Biochemist: The target is the flagellar protein FliS from Eubacteriales: MIEKEYLAGRVASANDAQLVAIVYEGLIDSLNESIDNIKKGDIQRLGESINKCREILAELIATLSGDSEIAMNYKSLYMYVNELITKAHISMDTEKLYEAVKVVTPLHEGWSELGEKLFKESIENGKASQAVSGMTYGNGYLNEQFTGSGNKWEKG

The starting minibinder is: MTPEEKREVSAEAAEIMLYAEGAAGVYLSAEDASDEFIDRVLDLLAEFMDKLLDAIDEGEDEEALEELYEDFIEEVEELAEEEAAQ

Predicted structure:
């Protein structure tokens, strides 16, 4: 029985923290792409990059589907970011997207740095070989295609 | 601090980050939150994250990390009271 509160509990491992950081990086990249598309007036590509943002947020929300107070609070955060994206798309205004980047940036930076610390600590204790095995073959259904990254993570 | 104790502190930090980010999310998503209030909450969150990560580097224990979290929550609650009071 795989429990969805697993995300909240399993971010304690280096692999999970780094995956969280990668997801936030992808969200920031898609937000910046959307900003650029608004500036260029490229309506079709804007629709595509906005959909990427929404897909990432839906994934994050889906992984927090437990009943815990922390999962509910995180859902509120992601819903807020999704609202900013929607307003920016409707108004063709980059200001709400810059705000969304401002919200996600400290999340990305914090998890990225913590992930590096946890990874270094696991290497010092001989856990690096186990992490490599997990990336190569282990829990493979969590390794959904992430186009162009080489990392595998589940979309939902 | 032993390597195992250091790992335990870093794992605690991950949990504290989840709680802090979730708590911030409640305030950021408040229907009538002003742009100024939102910016200040985000500044406090970023400052808190920096302090937390610095504390880990300095070899602080779990109790020190929990104190940082409690201070962050108090600061955000004070901001929210100011926002409500105008």
């Amino acid at each position: 029985m795989i429990e969805k509160e697993y995300l909240a509990g399993r971010v304690a491992s280096a692999n999970d923290a780094q995956l969280v950081a990668i997801v936030y990086e992808g969200l920031i990249d898609s937000l910046n792409e959307s900003i650029d598309n608004i500036k260029k007036g490229d309506i079709q590509r804007l629709g595509e990059s906005i959909n990427k943002c929404r897909e990432i947020l839906a994934e994050l929300i889906a992984t927090l589907s437990g009943d815990s107070e922390i999962a509910m609070n995180y859902k509120s955060l992601y819903m807020y970011v999704n609202e900013l994206i929607t307003k920016a798309h409707i108004s063709m205004d980059t200001e709400k997207l810059y705000e969304a980047v401002k919200v996600v940036t400290p999340l990305h930076e914090g998890w990225s740095e913590l992930g590096e610390k946890l990874f270094k600590e696991s290497i010092e204790n001989g856990k690096a070989s186990q992490a490599v095995s997990g990336m190569t073959y282990g829990n493979g259904y969590l390794n959904e295609q992430f186009t162009g990254s080489g990392n595998k993570w589940e979309k939902g | 601090m032993t390597p195992e104790e250091k790992r335990e502190v870093s794992a605690e930090a991950a949990e504290i980050m989840l709680y802090a980010e979730g708590a911030a999310g409640v305030y950021l998503s408040a229907e009538d939150a002003s742009d100024e209030f939102i910016d200040r909450v985000l500044d406090l969150l970023a400052e808190f994250m920096d302090k937390l990560l610095d504390a880990i580097d300095e070899g602080e224990d779990e109790e020190a990390l929990e104190e940082l979290y409690e201070d962050f929550i108090e600061e955000v609650e004070e901001l929210a009271e100011e926002e409500a009071a105008q």

Structural biologist: All structures and outcomes here are computed predictions, plausible but unconfirmed by measurement.

Biochemist: The first design pairs Met17Leu with Gly22Asn in binder helix 1. Met17 rests against target Gly110, Trp111 and Leu114, while Gly22 grazes target Asn73 and Tyr74. Could they tighten the hold?

Structural biologist: No, the predicted hold is far looser. Leu17 keeps only Trp111, and Asn22 meets Asn73. Either mutation could be responsible.

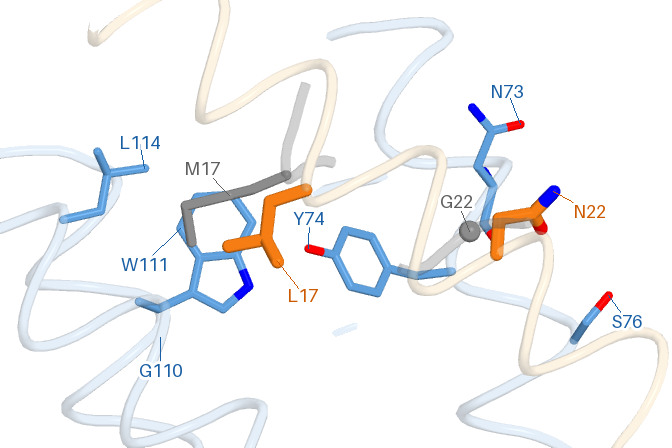
Met17Leu and Gly22Asn near target Asn73 and Trp111, with old side chains gray, new ones orange and target residues blue. Dashes in these pictures mark polar contacts in a single prediction; only those that persist from model to model count as bonds in the text.

Biochemist: Is Met17Val alone, facing that same Trp111 patch, tolerated without loss of affinity?

Structural biologist: No, predicted affinity falls. Valine retains target Trp111 but loses Gly110 and Leu114, probably lacking methionine's flexible reach.

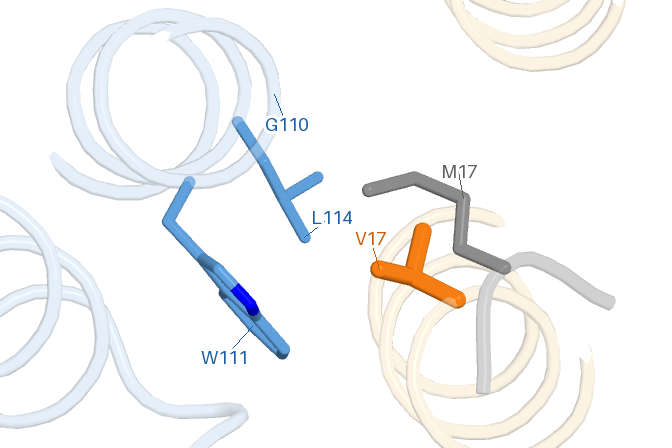
Met17Val beside target Gly110, Trp111 and Leu114.

Biochemist: Does Met17Lys outperform the baseline when combined with Thr2Ser, at a loop position without steady target contact?

Structural biologist: No, it is predicted to bind far worse, with no reliable placement on the target. Burying a charge in a nonpolar patch is a plausible cause, though the mutations are not separated.

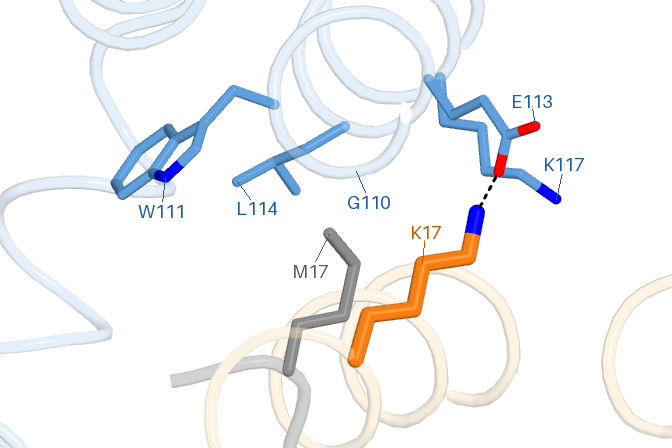
Met17Lys with target Gly110, Trp111 and Leu114.

Biochemist: Binder Glu21 hydrogen-bonds to target Tyr74 and Trp111 and touches Leu107. Binder Leu42, in helix 2, meets target Lys102 and Val103. Could Glu21Lys with Leu42Tyr give a tighter hold?

Structural biologist: No, the modelled hold is much looser, and no dependable binding arrangement emerges. The reversed charge, the bulkier ring or both may disrupt the fit.

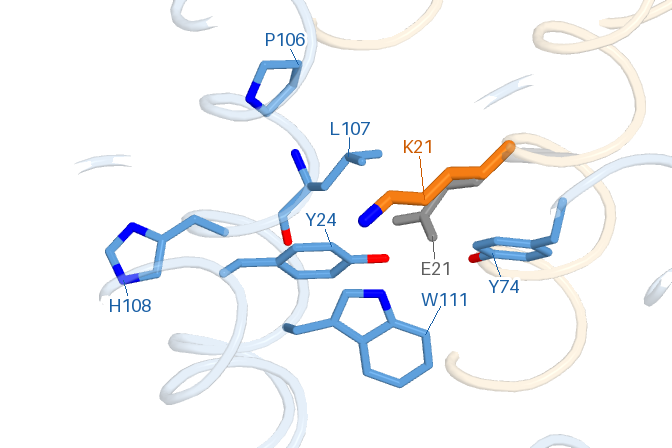
Glu21Lys, overlaid on the earlier design's pose, near target Tyr74, Leu107 and Trp111.

Biochemist: Is Gly22Asn tolerated by itself, where glycine just brushes target Asn73 and Tyr74?

Structural biologist: No, computed affinity drops. Asparagine contacts both and hydrogen-bonds to Asn73's backbone, but binder Glu21 loses target Tyr74 and binder Tyr19 loses target Ile70, suggesting crowding. The larger drop alongside Met17Leu implies that leucine also hurts.

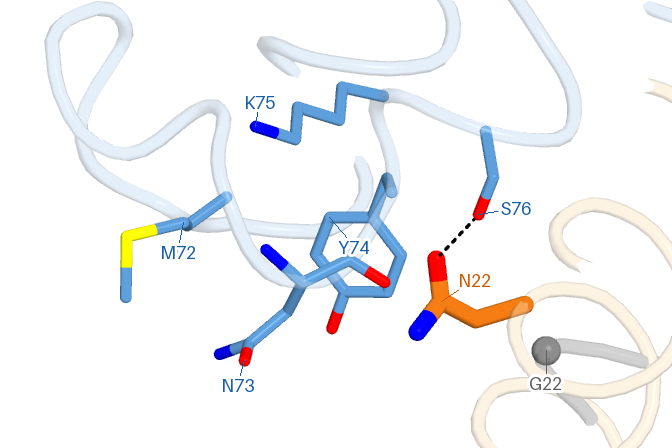
Gly22Asn beside target Asn73 and Tyr74.

Biochemist: Leu53 in binder helix 2 lies against target Glu113, Leu114 and Lys117. Does Leu53Met outperform the baseline?

Structural biologist: Yes, it is predicted to bind better and becomes the baseline. Methionine keeps those contacts and adds target Gly110, probably because its unbranched chain reaches the space glycine leaves open.

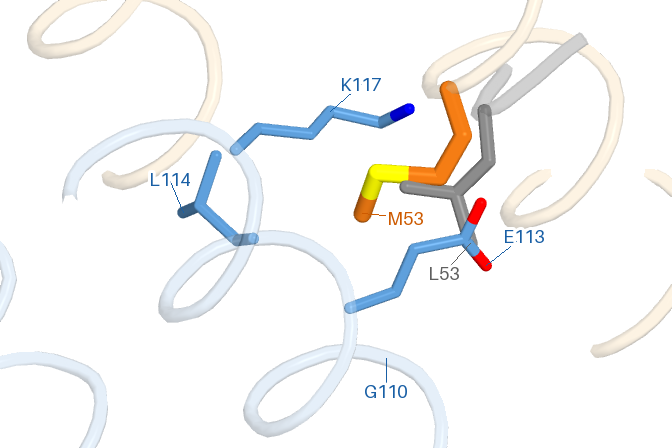
Leu53Met with target Gly110, Glu113, Leu114 and Lys117.

Biochemist: Ala11 in binder helix 1 scarcely reaches target Ala12. Is Ala11Trp tolerated?

Structural biologist: Yes, with predicted affinity about unchanged, so alanine stays. Tryptophan meets target Leu118, but binder Ser29 loses target Ser76, perhaps cancelling any gain.

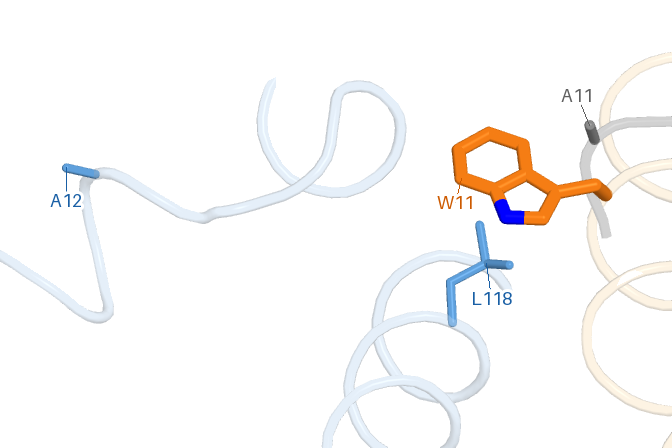
Ala11Trp near target Ala12 and Leu118.

Biochemist: Next door, binder Ser10 touches target Leu118 and hydrogen-bonds to Glu121. Could Ser10Leu tighten the hold?

Structural biologist: Yes, the predicted hold is tighter, and the mutation is kept. Leucine nestles against target Lys117, Leu118 and Glu121, and binder Arg7 now touches Glu121 too. Broader nonpolar packing apparently outweighs the lost hydrogen bond.

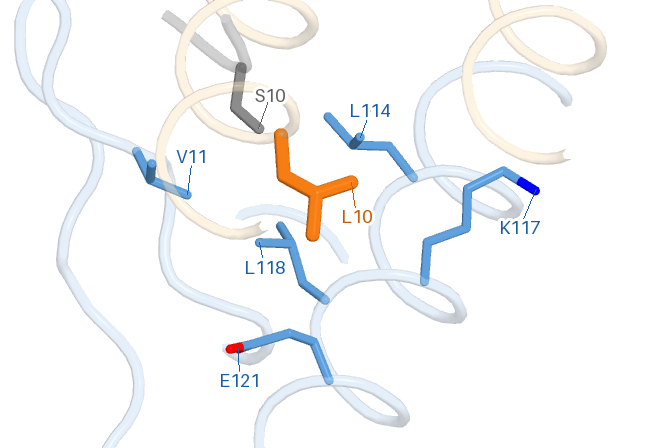
Ser10Leu among target Lys117, Leu118 and Glu121.

Biochemist: Binder Glu12, in helix 1, has no lasting target contact, while Gly22 skims target Asn73 and Tyr74. Is Glu12Ile with Gly22Thr tolerated?

Structural biologist: No, expected affinity declines. Ile12 finds no partner, and Thr22 presses against Asn73 and Tyr74. Crowding at position 22 again seems plausible, although this pair cannot establish it.

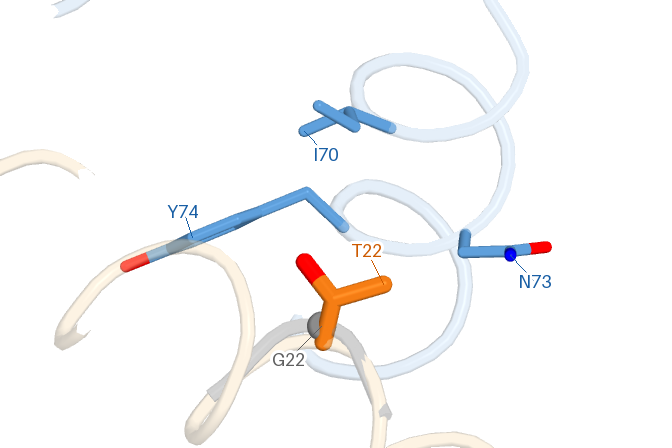
Gly22Thr near target Ile70, Asn73 and Tyr74.

Biochemist: Tyr19 in binder helix 1 leans on target Ile70. Does Tyr19Glu outperform the baseline?

Structural biologist: No, they are predicted to perform alike, so tyrosine stays. Glutamate keeps Ile70 and forms a salt bridge with target Lys4, which may only repay the cost of shedding water.

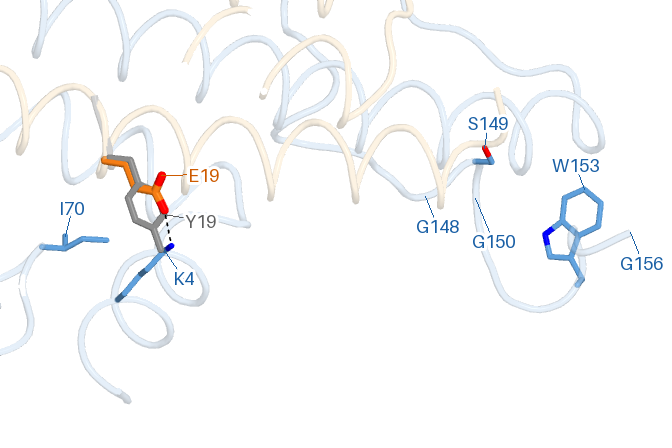
Tyr19Glu with target Lys4 and Ile70.

Biochemist: Binder Met53 spans target Gly110, Glu113, Leu114 and Lys117. Could Met53Arg strengthen the grip?

Structural biologist: No, the modelled grip is far weaker. Arginine touches only Glu113, the binder shifts, and its Met17 loses target Leu114. A charged tip probably cannot replace methionine's nonpolar packing.

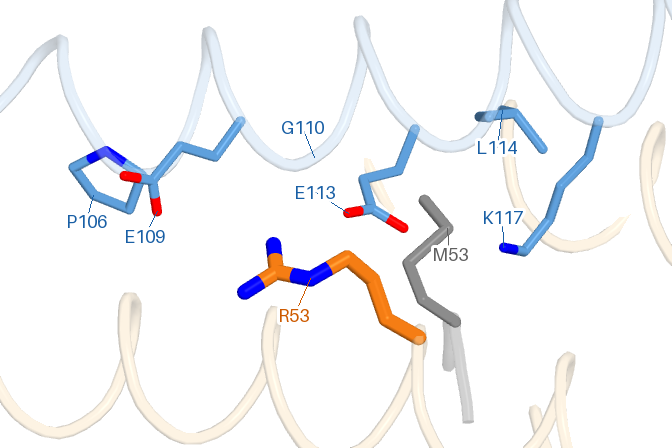
Met53Arg beside target Gly110, Glu113, Leu114 and Lys117.

Biochemist: Is Glu12Leu tolerated, where the binder's glutamate has no steady partner on the target?

Structural biologist: Yes, computed affinity is similar, and the baseline stands. Leucine makes no steady contact either, which points toward Gly22Thr as the liability in the earlier pair.

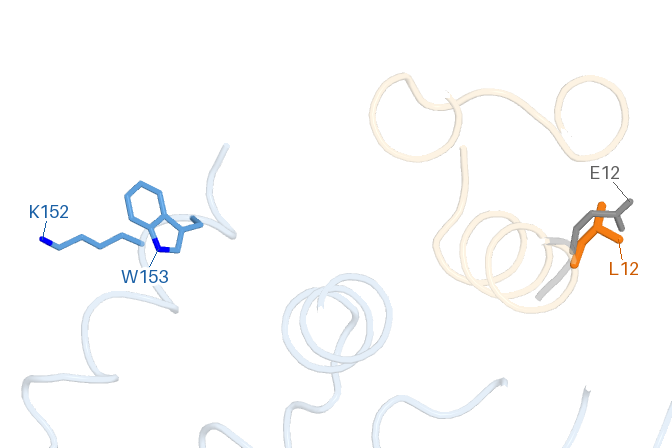
Glu12Leu with target Lys152 and Trp153.

Biochemist: Back at binder Met53 and its patch around target Leu114, does Met53Glu outperform the baseline?

Structural biologist: No, it greatly underperforms in predicted binding. Glutamate contacts only target Glu113, placing like charges together. Since arginine also fares badly, lost nonpolar packing is the likelier shared cause.

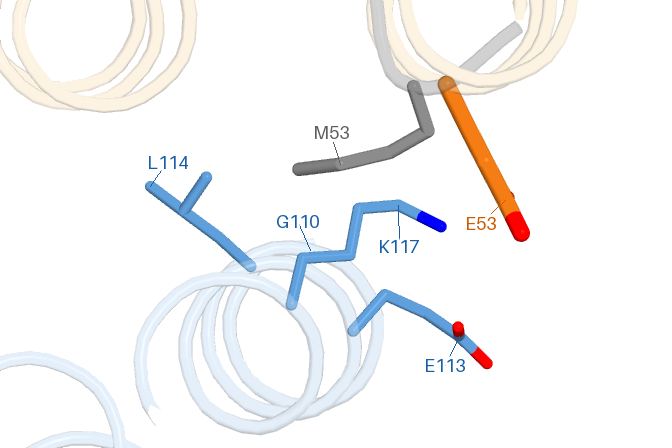
Met53Glu near target Glu113, Leu114 and Lys117.

Biochemist: In binder helix 2, Leu42 contacts target Lys102 and Val103, and Ala46 lightly touches target Pro106. Could Leu42Phe with Ala46Ile tighten the hold?

Structural biologist: No, the expected hold is much looser. Both reach Pro106 and Phe42 keeps Val103, but binder Asp39 loses its salt bridge to Lys102, and binder Val26 leaves target Asn73. The combined bulk may wedge the surfaces apart.

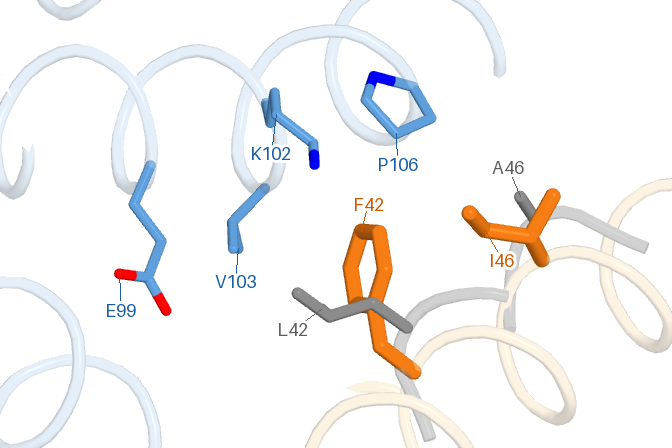
Leu42Phe and Ala46Ile with target Lys102, Val103 and Pro106.

Biochemist: Ile56 in binder helix 2 touches target Lys117, while Glu62 in binder helix 3 lacks steady target contact. Is Ile56Tyr with Glu62Gln tolerated?

Structural biologist: No, predicted affinity falls. Tyr56 keeps Lys117 and Gln62 stays unengaged, but binder Met53 loses target Gly110 and binder Arg7 loses packing with target Glu121. The ring may disturb its neighbours, though neither mutation is isolated.

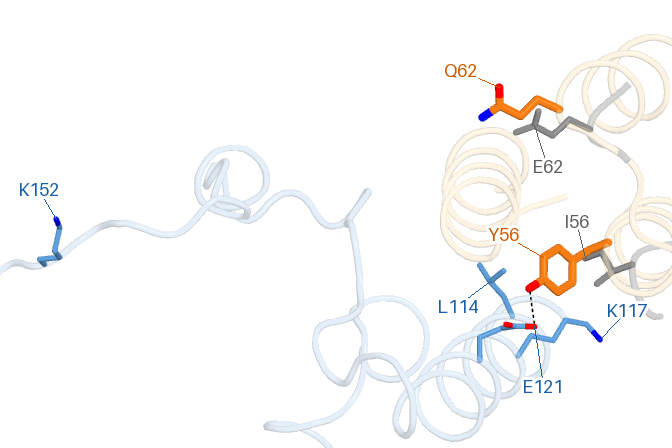
Ile56Tyr and Glu62Gln with target Leu114, Lys117 and Glu121.

Biochemist: Tyr69 in binder helix 3 also lacks lasting target contact. Does Tyr69Ala outperform the baseline?

Structural biologist: No, their modelled binding is alike, and tyrosine stays. Alanine is equally unengaged, so this position probably contributes little to the interface.

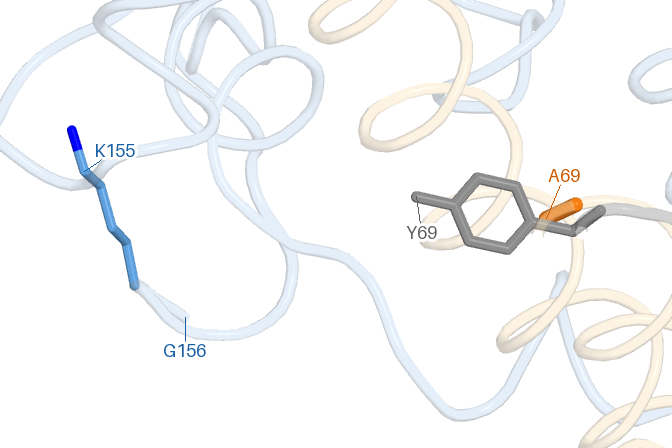
Tyr69Ala with target Lys155 and Gly156.

Biochemist: Binder Glu21 hydrogen-bonds to target Tyr74 and Trp111, and Ile38 in binder helix 2 rests on target Tyr80. Could Glu21Gly with Ile38Arg give a tighter hold?

Structural biologist: Yes, the predicted hold is tighter, and both are kept. Arg38 lies against Tyr80 and hydrogen-bonds to it. Gly21 gives up glutamate's bonds, but the binder backbone at Leu18 and Gly22 now bonds to Tyr74, while binder Leu28 moves from target Tyr80 to Leu77. Glycine may allow a closer approach, but either mutation could carry the gain.

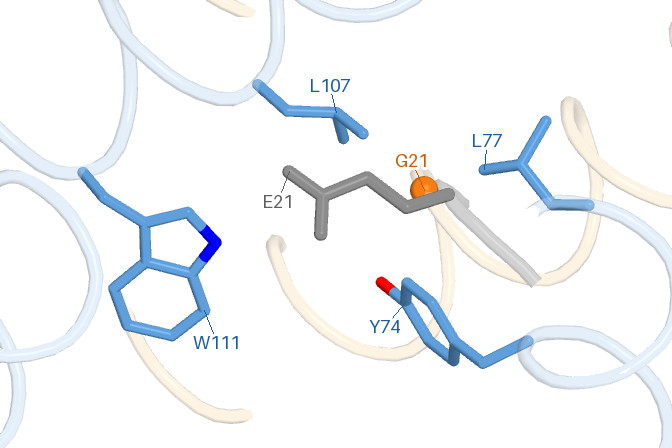
Glu21Gly near target Tyr74, Leu77, Leu107 and Trp111.

Biochemist: Which design is best overall?

Structural biologist: The one carrying Ser10Leu, Glu21Gly, Ile38Arg and Leu53Met, predicted to bind far better than the start: MTPEEKREVLAEAAEIMLYAGGAAGVYLSAEDASDEFRDRVLDLLAEFMDKLMDAIDEGEDEEALEELYEDFIEEVEELAEEEAAQ

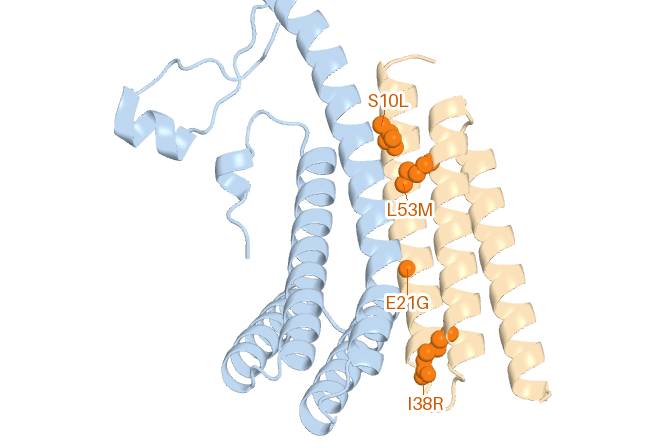
The final complex, with the target pale blue, the binder pale orange and side chains differing from the start as orange spheres.

Biochemist: What does this target want from a binder?

Structural biologist: The predictions favor nonpolar side chains along the target helix from Gly110 to Glu121: leucine at binder position 10 and flexible methionines at 17 and 53. Around target Tyr74 and Tyr80, they favor binder Gly22, with Gly21 and Arg38 as a pair. Binder Leu42 and Ile56 add packing, while binder Asp39 and Asp57 form salt bridges with target Lys102 and Lys117.

On the binder, the predictions disfavor either charge at 53, shorter branched residues at 17 and added side chains at 22. Lysine at 17 or 21 and extra bulk at 42, 46 or 56 look risky, though only from paired mutations. The changes at 11, 12, 19 and 69 make little predicted difference, even where they add a contact.